User: The target is a BLUF domain-containing protein from Flavobacteriaceae. Its site combines a face of beta strands with a neighboring helix.

Target sequence: MLKAICYISTIKSKTSQEDLDNLSYFVSSKNNELDITGILIIQQGHFFQIMEGVQTKVETIFDKIKKDSRHSGLIKLLETKIDYRIFEDYESGNFSVIKDFSNLKKLRIYFNWIKEANILEVDELITLTNTFLNYNQRL

Starting minibinder, 72 residues: MSLYEKFSELFLEFRKAGKPKSPEDLLEYFKKKGLPFKVDGKFYDAKTGEEVKPDDPMYLFFFLLFELFKSR

The two are predicted to dock like this:
């Protein structure tokens, strides 16, 4: 059975760019090893992540994420059974860490393509993601 | 239960809630839950009526919850 989990959290203060780069590499490598697809967005002091995969693997990694000292204030925004992976075709199915504008633009293009495919179950995850991105762009 | 666990439950409850029938229903839903509500682009505390500023540590979570509920 496939499961998706979406969460947001607050990055601990004084986290260096080197710490974030090391985290990015570790997260993408570990999730790919476990056949977990999705994204991690790192923007303006927050982590926003969507994870999709086999239920037991997703649940196990999420339990480790809850205990990770690099962030706090974790809120689970969505946890649901899924029939399809949203990110199967995003970046060839590799788990993506997104920290810059060009990769955010690619994500928005991908979401538009998925919405044109009329897949009903993706609307909440796309809405969550776009809401987070729009919050970080407001002034 | 921690504040963050309460918000996690509220987001999961969002999937069960029906679409608000009007802006007034949306406002009443948030007031009933004791959540900050949005008027004219600003959030206000449900009990005091004072503005919740964007530098509030919880502001992002109020923003996400309100926008997701509104978008249904």
């Amino acid at each position: 059975m496939l499961k998706a989990i979406c969460y947001i959290s607050t990055i601990k203060s004084k986290t260096s760019q080197e710490d974030l780069d090391n985290l990015s590499y570790f997260v993408s490598s570990k999730n790919n090893e476990l056949d977990i697809t999705g994204i991690l967005i790192i923007q303006q002091g927050h982590f926003f992540q969507i994870m999709e995969g086999v239920q037991t693997k997703v649940e196990t990694i999420f339990d480790k994420i809850k205990k990770d000292s690099r962030h706090s204030g974790l809120i689970k925004l969505l946890e649901t059974k899924i029939d399809y992976r949203i990110f199967e075709d995003y970046e060839s199915g590799n788990f993506s860490v997104i920290k810059d504008f060009s990769n955010l633009k690619k994500l928005r293009i991908y979401f538009n393509w998925i919405k044109e495919a009329n897949i009903l179950e993706v609307d909440e995850l796309i809405t969550l993601t776009n809401t987070f991105l729009n919050y970080n762009q407001r002034l | 239960m921690s504040l963050y666990e309460k918000f996690s439950e509220l987001f999961l409850e969002f999937r069960k809630a029906g679409k608000p029938k009007s802006p007034e229903d949306l406002l009443e839903y948030f007031k009933k839950k004791g959540l900050p509500f949005k008027v004219d682009g600003k959030f206000y505390d449900a009990k005091t009526g004072e503005e919740v500023k964007p530098d509030d540590p919880m502001y992002l979570f109020f923003f996400l919850l309100f926008e997701l509920f509104k978008s249904r």

How does the binder sit?

Advisor: Its first helix lies along target residues Gly73 to Leu78, while its third meets target Ile8, His46 and the helix around Phe132. All structures and binding outcomes here are computed, not measured.

User: Evaluate serine 8 to aspartate, phenylalanine 11 to alanine and leucine 64 to phenylalanine together. Ser8 hydrogen-bonds to the backbone of target Lys76, Phe11 touches target Ile75 and Leu77, and Leu64 touches target Ile8, Thr131 and Phe132.

Advisor: Predicted affinity decreases, so the starting design remains the parent sequence. No reliable pose emerges. A broken hydrogen bond, lost packing or crowding could each be responsible.

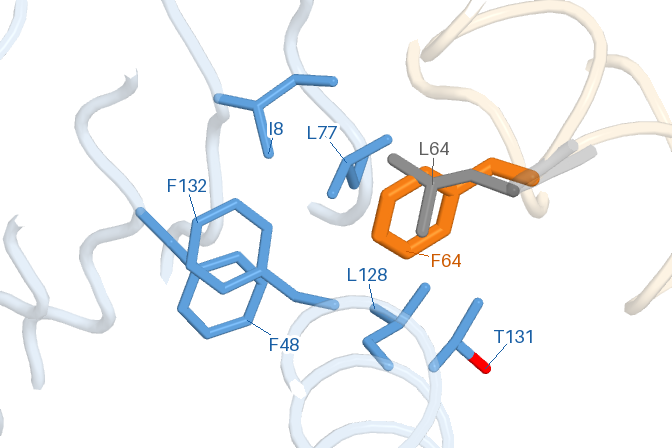
Leucine 64 to phenylalanine near target Ile8, Thr131 and Phe132, with the old side chain gray, the new one orange and target residues blue. Here and below, any dashes link polar atoms that lie close in one sampled model; the text goes by what most predictions agree on, which may be fewer bonds.

User: Identify the impact of phenylalanine 11 to tyrosine alone, at that same contact with target Ile75 and Leu77.

Advisor: Predicted binding strength decreases, and the mutation is dropped. The pose is uncertain; an added hydroxyl may suit these nonpolar neighbors poorly in this background.

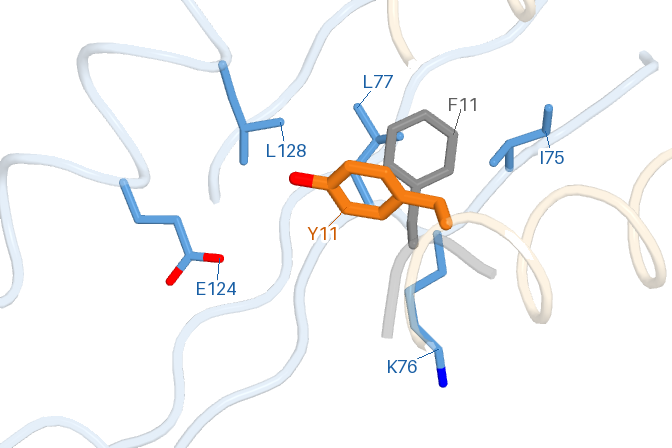
Phenylalanine 11 to tyrosine near target Ile75 and Leu77.

User: Would aspartate 56 to proline mature affinity? Asp56, in the third helix, has no consistent target contact.

Advisor: Yes, predicted affinity matures, making this the parent sequence. Pro56 grazes target Thr10, His46 and Gln137, and binder Pro57 now meets target Thr10 and Gly73. Binder Phe11 trades target Ile75 for Leu128, and Phe61 leaves target Ile8. Proline may stiffen the start of the helix and adjust its seating.

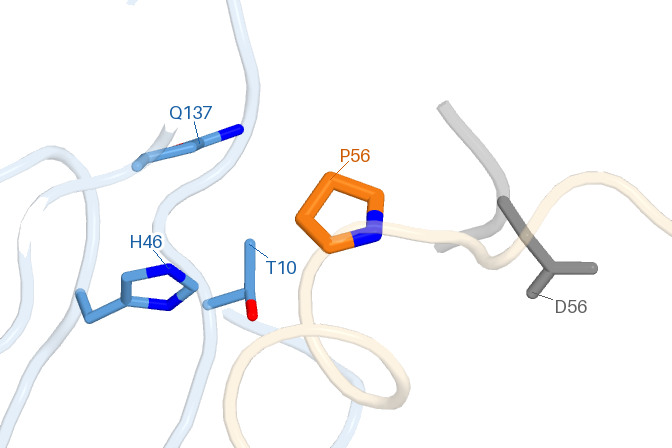
Aspartate 56 to proline near target Thr10, His46 and Gln137.

User: Do leucine 12 to aspartate, leucine 60 to tyrosine and phenylalanine 63 to leucine strengthen the hold? On the target, Leu12 touches Leu77 and Leu78; Leu60 touches Ile8, His46, Phe132 and Tyr135; and Phe63 touches Asn134 and Tyr135.

Advisor: No, predicted binding gets much weaker, and none is kept. Without a dependable pose, I can only suspect the charge beside two leucines or the extra bulk at position 60.

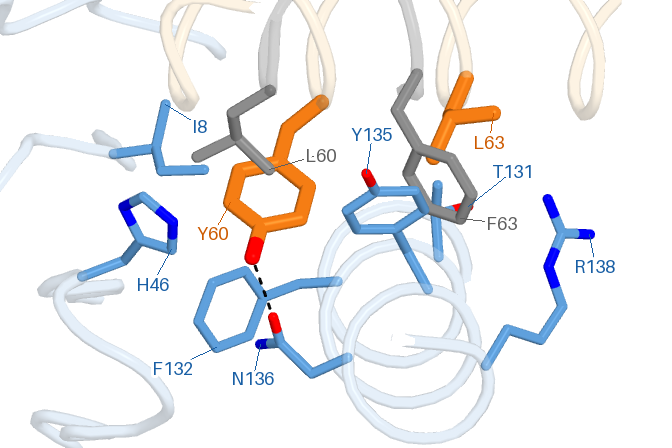
Leucine 60 to tyrosine and phenylalanine 63 to leucine near target His46, Phe132 and Tyr135.

User: Should phenylalanine 63 to valine with leucine 64 to lysine keep, gain or lose binding? Phe63 rests against target Asn134 and Tyr135, and Leu64 against target Ile8, Leu77, Thr131 and Phe132.

Advisor: The variant is predicted to lose a great deal and is discarded. Its placement is unresolved, but burying lysine among nonpolar groups is probably costly, and valine covers less surface than a ring.

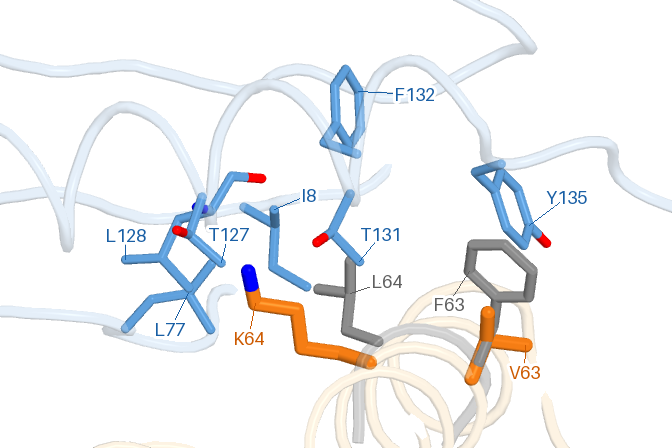
Phenylalanine 63 to valine and leucine 64 to lysine near target Ile8, Phe132 and Tyr135.

User: If we change proline 57 to arginine, do we lose affinity? Pro57 sits against target Thr10 and Gly73.

Advisor: Yes, predicted affinity falls sharply, so proline stays. No convincing pose forms, perhaps because a long, charged side chain cannot fit so close to the target backbone.

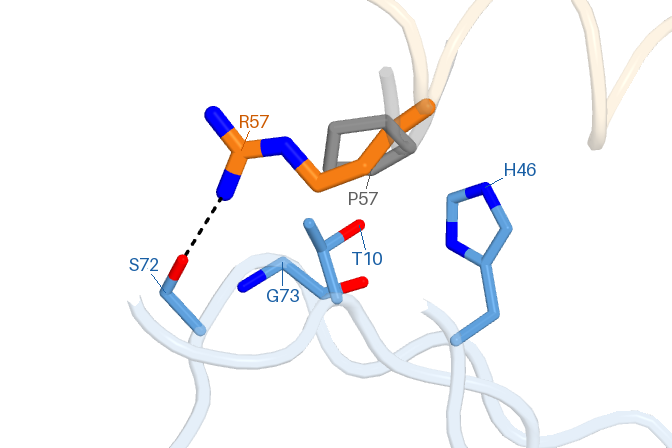
Proline 57 to arginine near target Thr10 and Gly73.

User: Evaluate arginine 15 to lysine with alanine 17 to serine. Arg15 now only brushes target Leu77, Glu124 and Leu128, and Ala17, in a loop, has no steady contact.

Advisor: Predicted affinity increases, and both mutations carry forward. Lys15 hydrogen-bonds to the backbone of target Leu77 and forms a salt bridge with Glu124, while Ser17 stays unengaged. Lysine's compact charged tip plausibly explains the gain, though it is not tested alone.

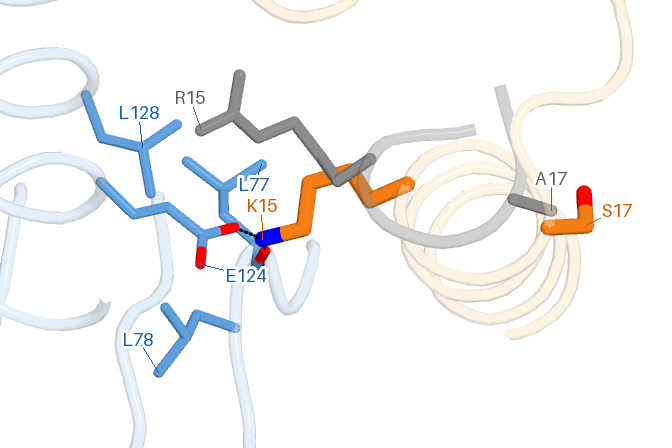
Arginine 15 to lysine and alanine 17 to serine, with target Leu77 and Glu124.

User: Identify the impact of tyrosine 4 to lysine, leucine 60 to lysine and phenylalanine 63 to tyrosine. On the target, Tyr4 covers Gly73 and Ile75; Leu60 fills the pocket of Ile8, His46, Phe132 and Tyr135; and Phe63 meets Thr131, Asn134 and Tyr135.

Advisor: Predicted binding strength decreases greatly, so the parent sequence stands. There is no trustworthy pose. Charge in the pocket is a likely culprit, but the mutations cannot be separated.

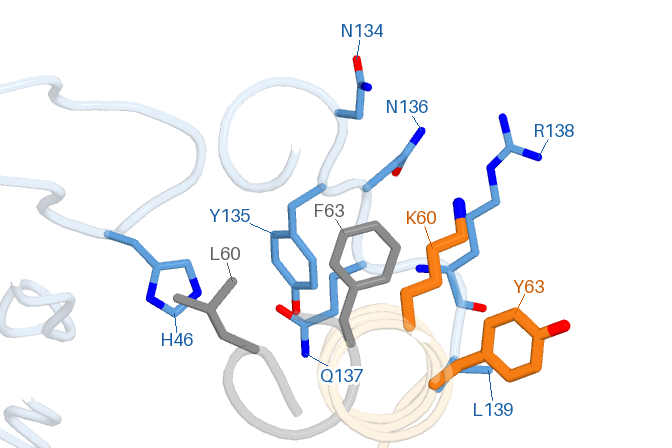
Leucine 60 to lysine and phenylalanine 63 to tyrosine near target His46, Asn134 and Tyr135.

User: Would tyrosine 59 to leucine be affinity-maturing? Tyr59 leans on target Leu139.

Advisor: Yes, in the prediction it is, and it joins the parent sequence. Leu59 only skims target Tyr135, so the contacts don't explain the gain. Leucine's preference for helices may help.

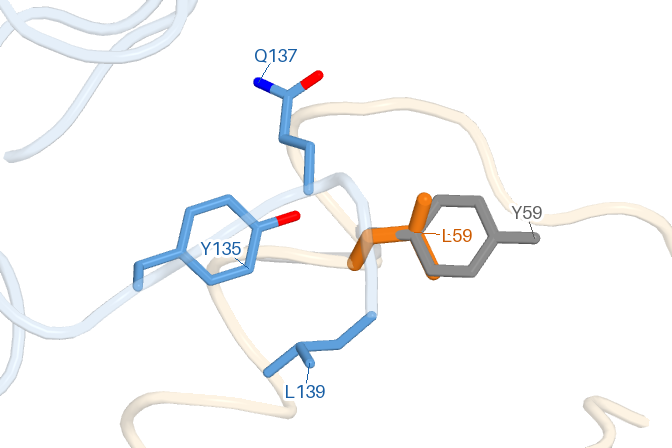
Tyrosine 59 to leucine near target Tyr135 and Leu139.

User: Does methionine 58 to isoleucine strengthen binding? Met58 makes no lasting target contact.

Advisor: No, modelled binding gets weaker, and methionine stays. Ile58 makes none either; its branched side chain may suit the binder's helix less well.

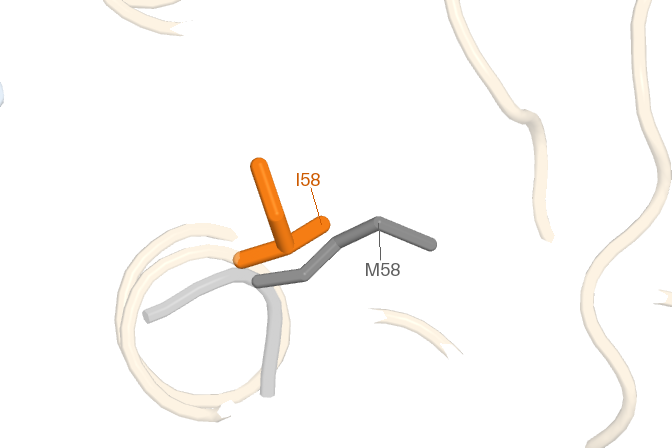
Methionine 58 to isoleucine, with no target residue close enough to draw.

User: Should phenylalanine 11 to tyrosine with proline 57 to serine keep, gain or lose binding? Phe11 touches target Leu77 and Leu128, and Pro57 touches target Thr10 and Gly73.

Advisor: It is expected to lose binding and is set aside. Ser57 hydrogen-bonds to target Thr10 and the Gly73 backbone, and binder Pro56, Phe61 and Leu68 gain contacts. However, Tyr11 loses target Leu128 and binder Leu64 loses target Leu77, which may outweigh those additions.

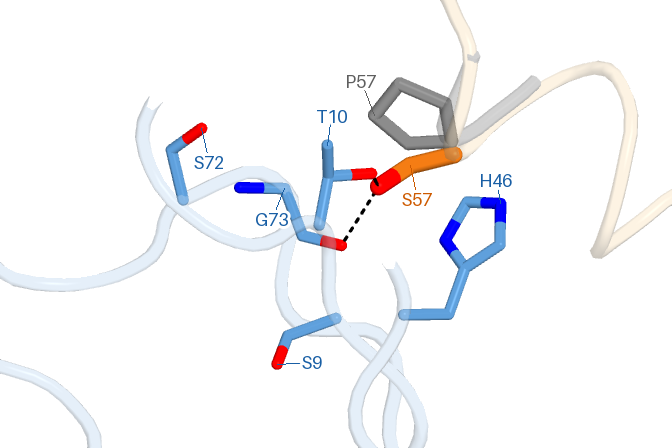
Proline 57 to serine near target Thr10 and Gly73.

User: If we combine leucine 27 to alanine, proline 57 to serine and phenylalanine 63 to tyrosine, do we lose affinity? Leu27, in the second helix, has no regular target contact. Pro57 meets target Thr10 and Gly73, and Phe63 meets target Thr131, Asn134 and Tyr135.

Advisor: No, we gain predicted affinity, and all three carry forward. Ser57 makes the same hydrogen bonds as before, Tyr63 bonds to the backbone of target Thr131, Asn134 and Tyr135, and Ala27 stays off the interface. Both hydroxyls find partners, which probably helps, though neither is isolated.

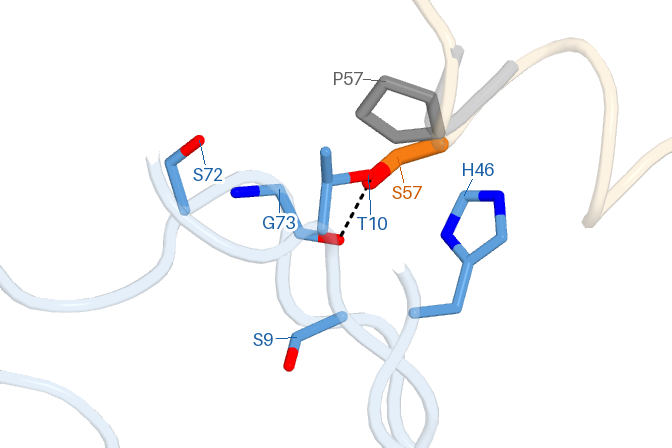
Proline 57 to serine beside target Thr10, Ser72 and Gly73.

User: Evaluate lysine 53 to glutamate. Lys53 sits in a loop without steady target contact.

Advisor: There is no discernible effect on predicted affinity, so lysine stays. Glu53 is equally unengaged, which probably explains why reversing the charge matters little.

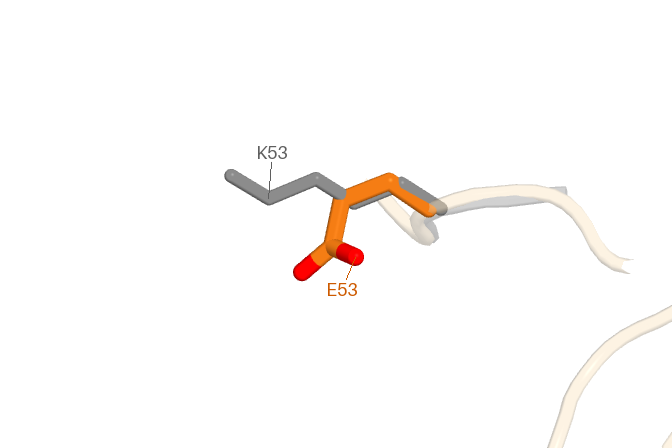
Lysine 53 to glutamate, with no target residue within drawing range.

User: Identify the impact of phenylalanine 11 to methionine, leucine 60 to valine and tyrosine 63 to valine. Phe11 touches target Leu77 and Leu128, Leu60 fills the pocket by target Phe132, and Tyr63 packs and hydrogen-bonds along the target helix.

Advisor: Predicted binding strength drops steeply, and the variant is dropped. No credible pose remains. Shrinking three interface side chains together probably leaves gaps.

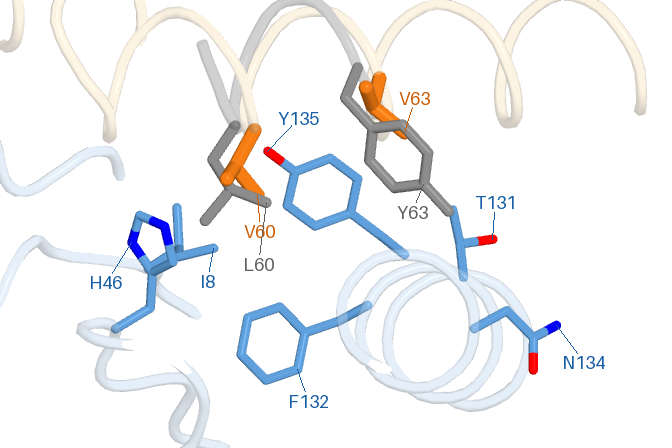
Leucine 60 to valine and tyrosine 63 to valine near target Ile8, Phe132 and Tyr135.

User: Would leucine 60 to methionine alone mature affinity? Leu60 contacts target Ile8, His46, Phe132 and Tyr135.

Advisor: No, it erodes predicted affinity, so leucine stays. Met60 reaches the same residues, leaving the loss unexplained by contacts. Leucine's branched, less flexible shape may fit better.

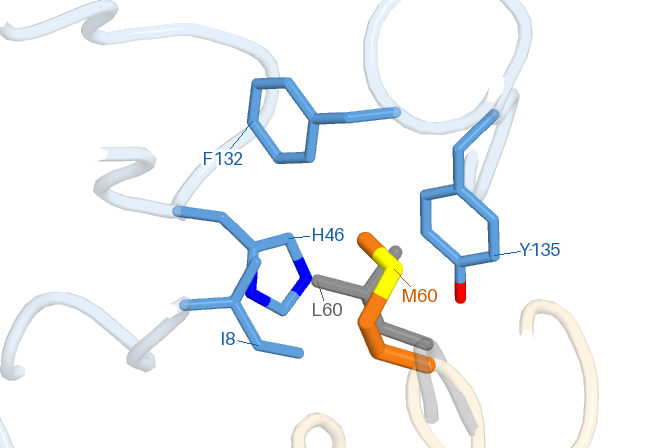
Leucine 60 to methionine among target Ile8, His46, Phe132 and Tyr135.

User: Do serine 2 to asparagine, phenylalanine 11 to tyrosine and leucine 65 to valine strengthen the hold? Phe11 touches target Leu77 and Leu128; the other two have no stable target contact.

Advisor: Yes, predicted binding strengthens, and all three are kept. Asn2 stays unengaged, Tyr11 retains only target Leu77, and Val65 grazes it. Binder Leu12, Phe61 and Leu68 gain target Lys76, Leu77 and Glu124, respectively, while Tyr63 loses hydrogen bonds and Leu64 loses target Leu77. Tyr11 appears in two earlier weaker variants, so its effect may depend on its neighbors, with the smaller Val65 perhaps allowing repacking.

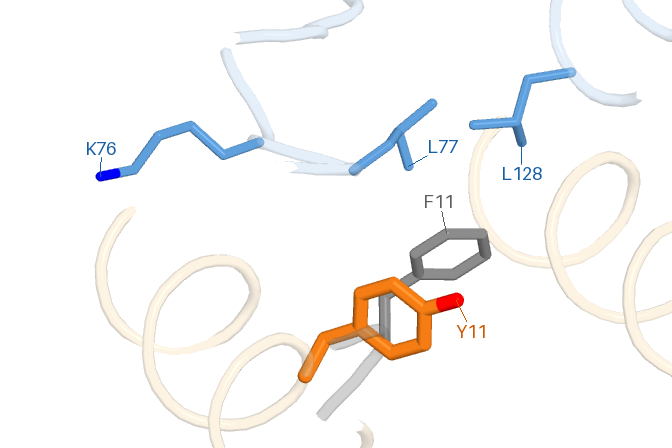
Phenylalanine 11 to tyrosine near target Lys76, Leu77 and Leu128.

User: Which design is best overall, and what does this target want?

Advisor: That last variant is predicted to bind far better than the start, with a confidently modelled interface.

Final sequence: MNLYEKFSELYLEFKKSGKPKSPEDLAEYFKKKGLPFKVDGKFYDAKTGEEVKPDPSMLLFFYLVFELFKSR

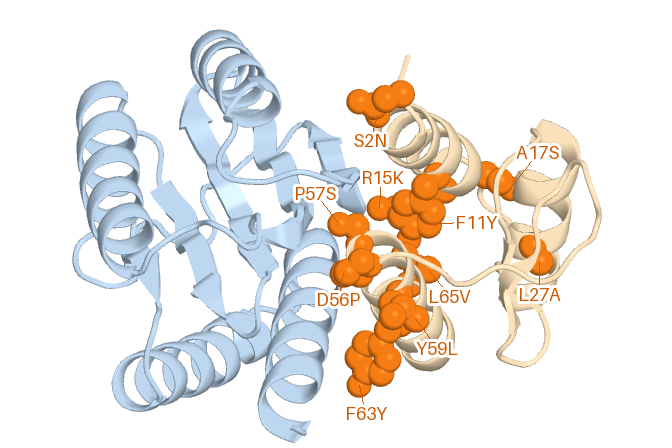
The final complex, with the target pale blue, the binder pale orange and side chains that differ from the start as orange spheres.

The predictions favor a nonpolar core, with binder Leu60 and Leu64 against target Ile8 and Phe132. Binder Tyr4, Phe7, Leu12, Phe61 and a ring at position 11 cover the target stretch from Gly73 to Leu78, while a ring at 63 lies against target Thr131 and Tyr135.

Around that core, they favor polar groups with partners: binder Ser8 with the target Lys76 backbone, Lys15 with target Glu124 and the Leu77 backbone, and Ser57 with target Thr10 and Gly73. Proline at 56 and leucine at 59 each help on their own.

They disfavor arginine at 57, isoleucine at 58 and even methionine at 60. Variants that put charge on nonpolar contacts or shrink several core residues also fare poorly, though that evidence comes from combined mutations. Tyrosine at 11 and serine at 57 are favored only in some combinations.